# Reshaping a helical minibinder against a cyanobacterial TNase-like protein

We begin with a 64-residue minibinder, two helices long, resting against a TNase-like domain-containing protein from Cyanobacteriota.

Here is the target: MQMKGSLLGAIVFMLLVAAQPWNQNKLNQFTEGFVSNVGAANSESWQFVSGSMADGDTFRVQQSGTEMPIRLCGIDAPEKAQPLGLRAQNYLQSLINEGDGSVAVVPVERDRYGRMVAEVFVLGNEEKFLQTELLQAGLAYVYPQYVDSCPNSEPMKLAEAIAQEEGLGVWSGEYQRPWEFRQSKRGH

And here is the starting design: MTREEREEGKELLKEHLPEQRRRYRRVMNNPDSTEEEKAQARAVFRAEKRAIVSLFYKLAAMAQ

A model of the two together, with the target as the first chain:
Amino acid sequence: MQMKGSLLGAIVFMLLVAAQPWNQNKLNQFTEGFVSNVGAANSESWQFVSGSMADGDTFRVQQSGTEMPIRLCGIDAPEKAQPLGLRAQNYLQSLINEGDGSVAVVPVERDRYGRMVAEVFVLGNEEKFLQTELLQAGLAYVYPQYVDSCPNSEPMKLAEAIAQEEGLGVWSGEYQRPWEFRQSKRGH
Amino acid sequence: MTREEREEGKELLKEHLPEQRRRYRRVMNNPDSTEEEKAQARAVFRAEKRAIVSLFYKLAAMAQ
Repeated sequence: MQMKGSLLGAIVFMLLVAAQPWNQNKLNQFTEGFVSNVGAANSESWQFVSGSMADGDTFRVQQSGTEMPIRLCGIDAPEKAQPLGLRAQNYLQSLINEGDGSVAVVPVERDRYGRMVAEVFVLGNEEKFLQTELLQAGLAYVYPQYVDSCPNSEPMKLAEAIAQEEGLGVWSGEYQRPWEFRQSKRGH
Repeated sequence: MTREEREEGKELLKEHLPEQRRRYRRVMNNPDSTEEEKAQARAVFRAEKRAIVSLFYKLAAMAQ
């Protein structure tokens, strides 16, 4: 078998072998320097609208006088009225602040409410993928009905699994899923 | 990078995390560990987890 991507494969393998505990900072620096901003390569640059954050997965952005509502693809954060809802909102805000309000938006589709469903990155000192940052902190869930429409569904599922294994956020107790919480409020 | 190489890379990254968790736990469970050593271990392990997730989506992007 001819492996045309073998240089990249060998680099990944060498990093895994050389990434002993004493080399963790080197691994982080290498990945950031080698593959920095690759996830946001096809993004559009927008500005976060101050005060527009509705919850941990919904906010507004603006560009040249045009405002657009964003819904983070593939995840569902606790509702404001749920436990951890405020923490999720505040964490999302802190991530956006790392880029001074600038966000890199990768559109996926527009939903029936007119929101742009998107994958969103912040390009501060390092590239951060908002979906995976929230998931691995345990401040959102993978949304099973919708996640597979997102280009980066696999990293999202991994980020959630990591938070589950570490007992973080929504995995630190028995919490109701946001979509179940919304269903229960309909009074059925 | 081929689809096969990408999938192999993802499996290697997934296998790396349990080893890092064990090393982290060793520091946290050692009665001789100082608070500074524990704080550093927490920061390092968090950075390792973020790096693995980041490589996952960057590897996927580079296959395009």

The binder's second helix lays V53, F56 and Y57 on a largely hydrophobic patch that includes the target's F121, F129, P155 and L158. Its first helix makes salt bridges, from K10 to the target's E154 and from R21 to the target's E165 and E166.

Every structure and outcome you will see is computed, not measured. We compare each mutant with the parent sequence, meaning the best design so far.

## Y57→W

Binder Y57 sits in the second helix, against the target's G39, F121, F129 and P155. With tryptophan, the predicted grip on the target tightens, and we carry the change forward. W57 keeps those neighbours and adds target E127, so the larger ring probably covers the patch better. The binder also shifts, and its K58 trades target E127 for E32.

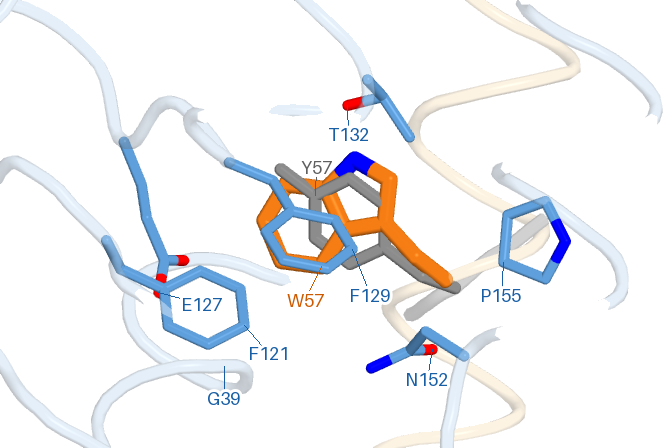
Y57→W near target F121, E127, F129 and P155, with the old side chain gray, the new one orange and target residues blue. Here and below, any dashes link polar atoms that lie close in one sampled model; the description keeps to bonds found in a majority of the models.

## H16→Q + F56→Y

In the parent sequence, H16 on the first helix touches target L15, while F56 on the second lies against target E154 and P155. The predicted verdict is improved binding, and both changes stay. Q16 has no steady partner, but Y56 adds a hydrogen bond to E154 and reaches target L158. The new hydroxyl is a tempting explanation, though we never see either change alone.

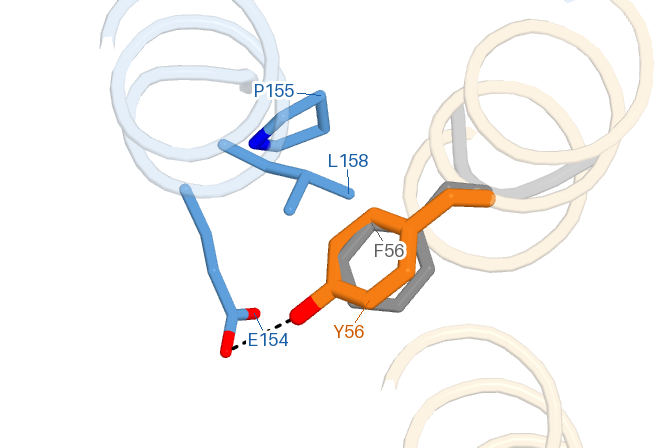
F56→Y beside target E154, P155 and L158.

## K10→Y

K10, on the binder's first helix, forms a salt bridge with target E154. If it becomes tyrosine, the complex is expected to form less readily, so we keep lysine. Y10 finds no lasting contact, the binder moves, and Y56 loses its hydrogen bond to E154. That glutamate seems to favor a positive partner.

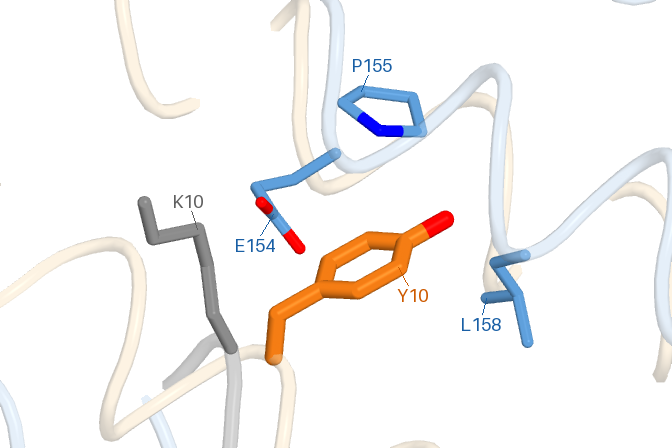
K10→Y with target E154, P155 and L158.

## A47→V + K58→N

Both positions are on the second helix. A47 touches target Q24, and K58 pairs with target E32 while leaning on V35. The modelled grip loosens greatly, and we drop both changes. This mutant has no reliable placement on the target, so we cannot read its contacts. The lost charge, the bulkier valine or both could be responsible.

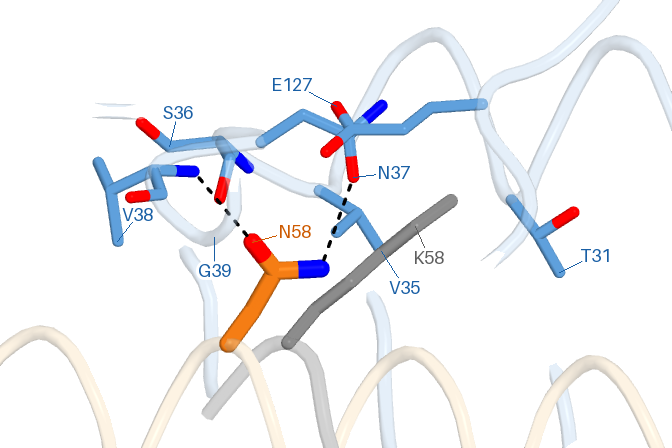
K58→N near target T31, V35 and E127.

## R21→Q

Back on the first helix, R21 lies along target E165 and makes a salt bridge with it. The computed verdict on glutamine is reduced binding, so arginine stays. Q21 still hydrogen-bonds to E165, but a neutral amide is probably a poor substitute for positive charge beside two glutamates.

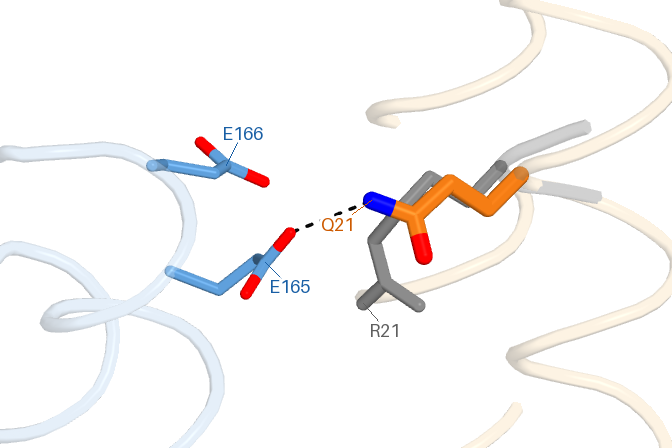
R21→Q facing target E165 and E166.

## Q64→I

Q64, in the loop that ends the binder, rests on target P151. With isoleucine here, the complex is predicted to form less readily, and we set the change aside. I64 still touches P151, so the local contacts explain little. Farther away, binder K58 loses its salt bridge to target E32, which may contribute.

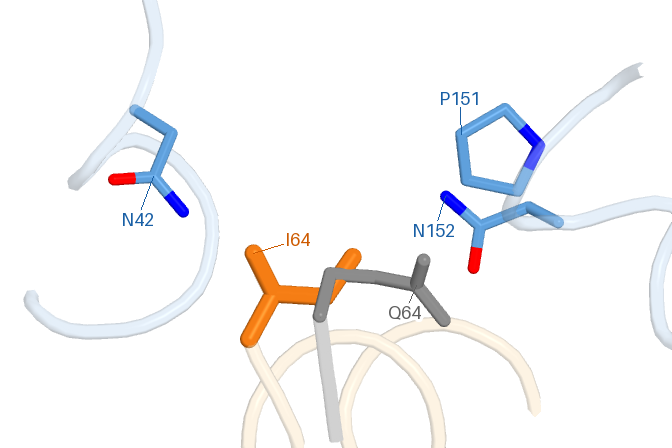
Q64→I near target N42, P151 and N152.

## Q40→K + W57→N

On the second helix, Q40 touches target P21, and W57 spans the target's F121, E127, K128, F129 and P155. The predicted grip loosens drastically, and neither change is kept. No trustworthy complex emerges. We might suspect the loss of the big ring, since small, polar asparagine could hardly cover that surface, but we cannot clear K40.

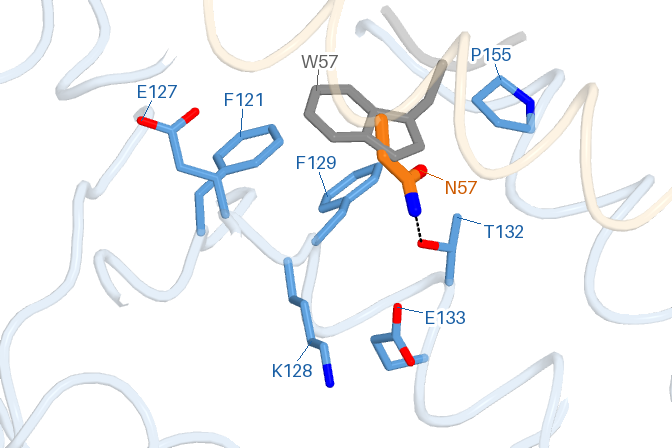
W57→N among target F121, E127, F129 and P155.

## L55→I

L55, also on the second helix, lies against target T31. The modelled verdict on isoleucine is essentially unchanged binding, so the parent sequence stands. I55 only grazes target M14. Apparently the exact shape of this hydrophobic side chain matters little.

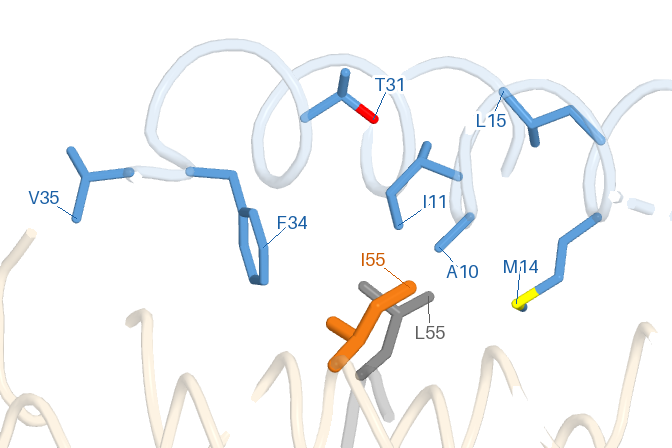
L55→I near target M14, T31 and F34.

## A60→N

Late in the second helix, A60 touches target P155. If we put asparagine there, the complex is expected to form more readily, and the change joins the parent sequence. N60 keeps P155 and adds hydrogen bonds to target N152 and the backbone of P151. Its amide likely satisfies polar groups on this loop, something alanine's methyl cannot do.

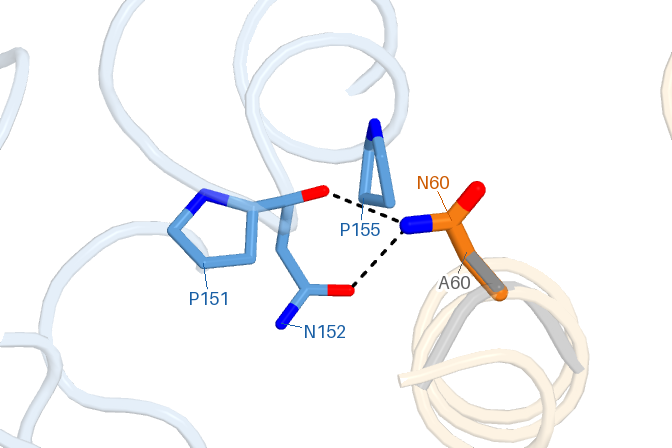
A60→N beside target P151, N152 and P155.

## L59→Q

Next door, binder L59 nestles against the target's L7 and I11. With glutamine, the computed grip loosens sharply, so leucine remains. Q59 holds no steady contact, and the binder settles differently. Its R46 and K49 gain salt bridges to target E166 and E165, while its L17 leaves target I162. The new charge pairs apparently cannot make up for the lost hydrophobic packing.

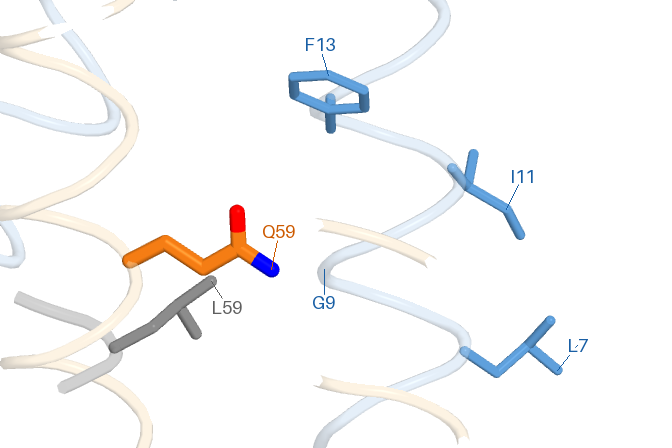
L59→Q near target L7 and I11.

## Q20→R + K49→R

Q20, on the first helix, just brushes target A19. K49, on the second, lies against target I162 and E166, forming a salt bridge with the latter. The predicted verdict is improved binding, and we adopt both. R20 now rests on target L16, and R49 keeps its two neighbours without the salt bridge. Binder F45 gains contact with E166, while R21 loses its bridge to target E165. Better packing may be the reason, but we cannot divide the credit.

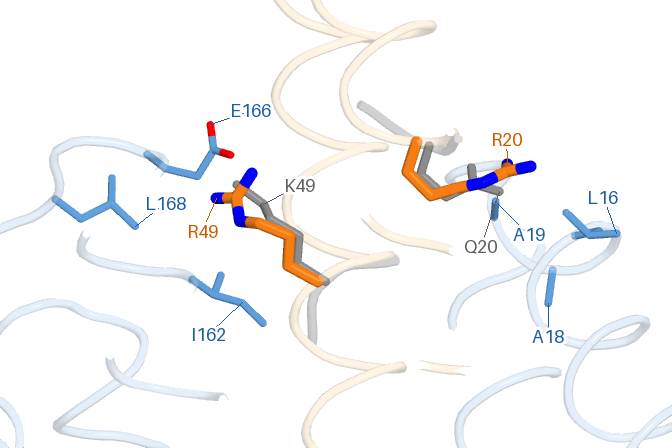
Q20→R + K49→R with target L16, A19, I162 and E166.

## R21→D

In this parent sequence, R21 lies on target E165 and pairs with E166. If it becomes aspartate, the complex is predicted to form far less readily, and we discard the change. D21 has no stable partner, the binder shifts, and even its K10 lets go of target E154. Repulsion is the likely cause, which fits the glutamine mutant: removing the positive charge costs something, and reversing it costs more.

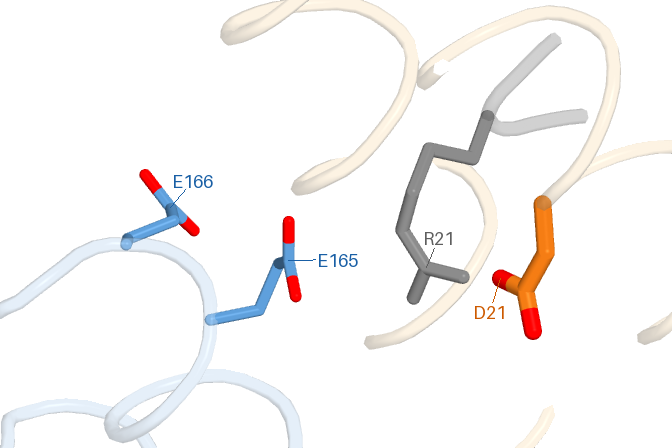
R21→D facing target E165 and E166.

## Q16→E

Binder Q16, on the first helix, makes only glancing contact with target L16. With glutamate, the modelled grip neither tightens nor loosens appreciably, and we keep glutamine. E16 has no regular contact, so the position is probably too peripheral for this charge to matter.

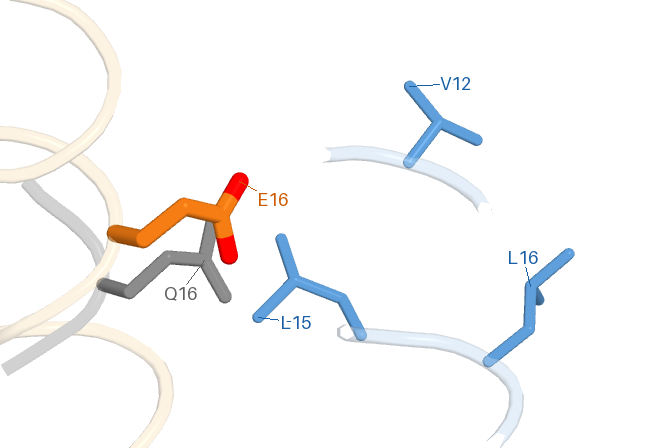
Q16→E near target V12, L15 and L16.

## Q64→L

We return to the binder's tail, where Q64 touches target P151. The computed verdict on leucine is roughly unchanged binding, and the parent sequence stands. L64 keeps that contact, as isoleucine did in an earlier background. Neither hydrophobic residue offers a gain, and the contact with P151 does not tell us why they differ.

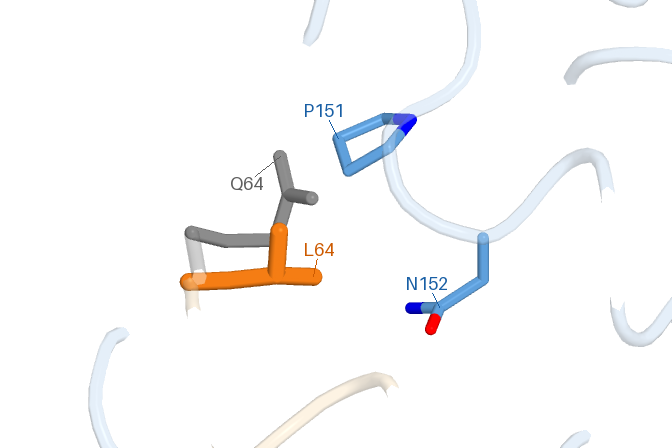
Q64→L beside target P151 and N152.

## E4→P + E8→M

Early in the first helix, E4 has no steady target partner, and E8 touches target L8. With both changes, the complex is expected to form about as readily, so neither is carried forward. P4 stays out of contact, and M8 rests on target W22 instead. This end of the helix seems tolerant, although the two effects could cancel.

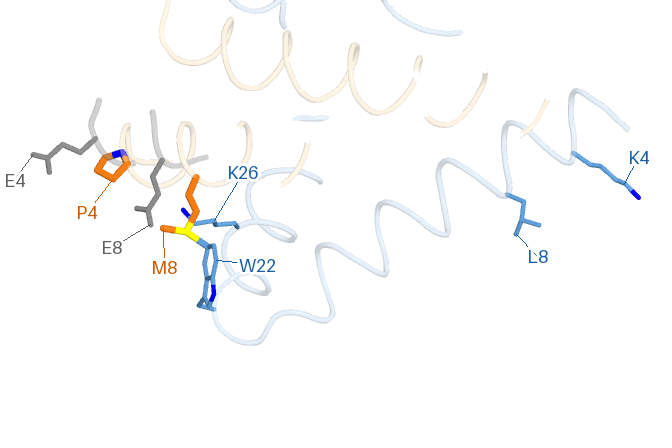
E4→P + E8→M near target K4, L8 and W22.

## F45→I

F45, on the binder's second helix, lies against target E166. With isoleucine, the predicted grip loosens, so phenylalanine stays. I45 makes no lasting contact, perhaps because it lacks the ring's reach. Nearby salt bridges rearrange, with binder R21 moving from E166 to target E165 and R49 engaging both, apparently without compensating.

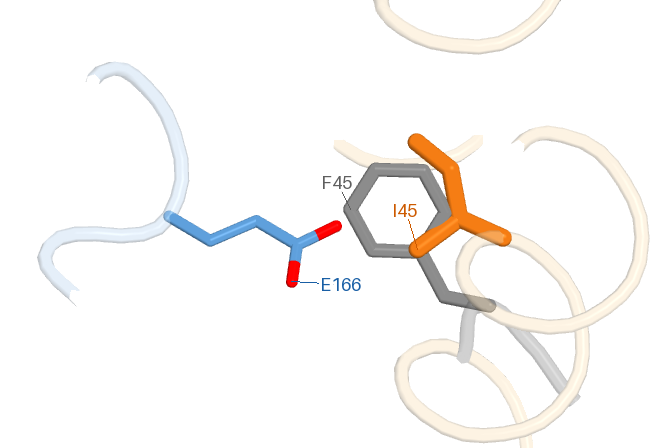
F45→I beside target E166.

## What this target wants

The best design carries Y57→W + H16→Q + F56→Y + A60→N + Q20→R + K49→R. Its predicted binding is far better than that of the start, and its interface is modelled with confidence.

Here is its sequence: MTREEREEGKELLKEQLPERRRRYRRVMNNPDSTEEEKAQARAVFRAERRAIVSLYWKLNAMAQ

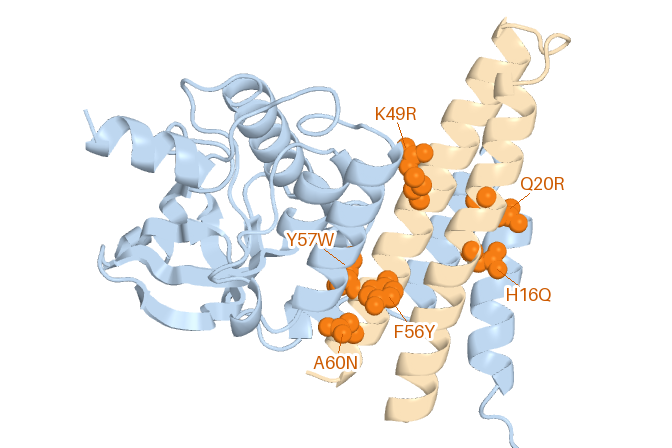
The whole final complex, with the target pale blue, the binder pale orange and side chains that differ from the start as orange spheres.

The predictions favor a hydrophobic core on the binder's second helix: tryptophan at 57 over target F121, F129 and P155, leucine at 59, and phenylalanine at 45 against target E166. Around it, they favor polar groups with specific partners, especially asparagine at 60 for the target's P151 and N152 loop. Tyrosine at 56 and arginines at 20 and 49 also belong here, although each arrived with a second change.

On the first helix, they favor positive charge, with K10 facing target E154 and R21 facing target E165 and E166. Binder positions 4, 8, 16 and 55 look tolerant of the changes we saw, and a hydrophobic residue at 64 brings no predicted benefit.

So avoid neutralizing 10 or 21, and above all avoid an acid at 21 or a polar residue such as glutamine at 59. Be wary, too, of shrinking W57 or uncharging K58, though that evidence comes from double mutants. Against this target, extra salt bridges do not appear to rescue lost packing.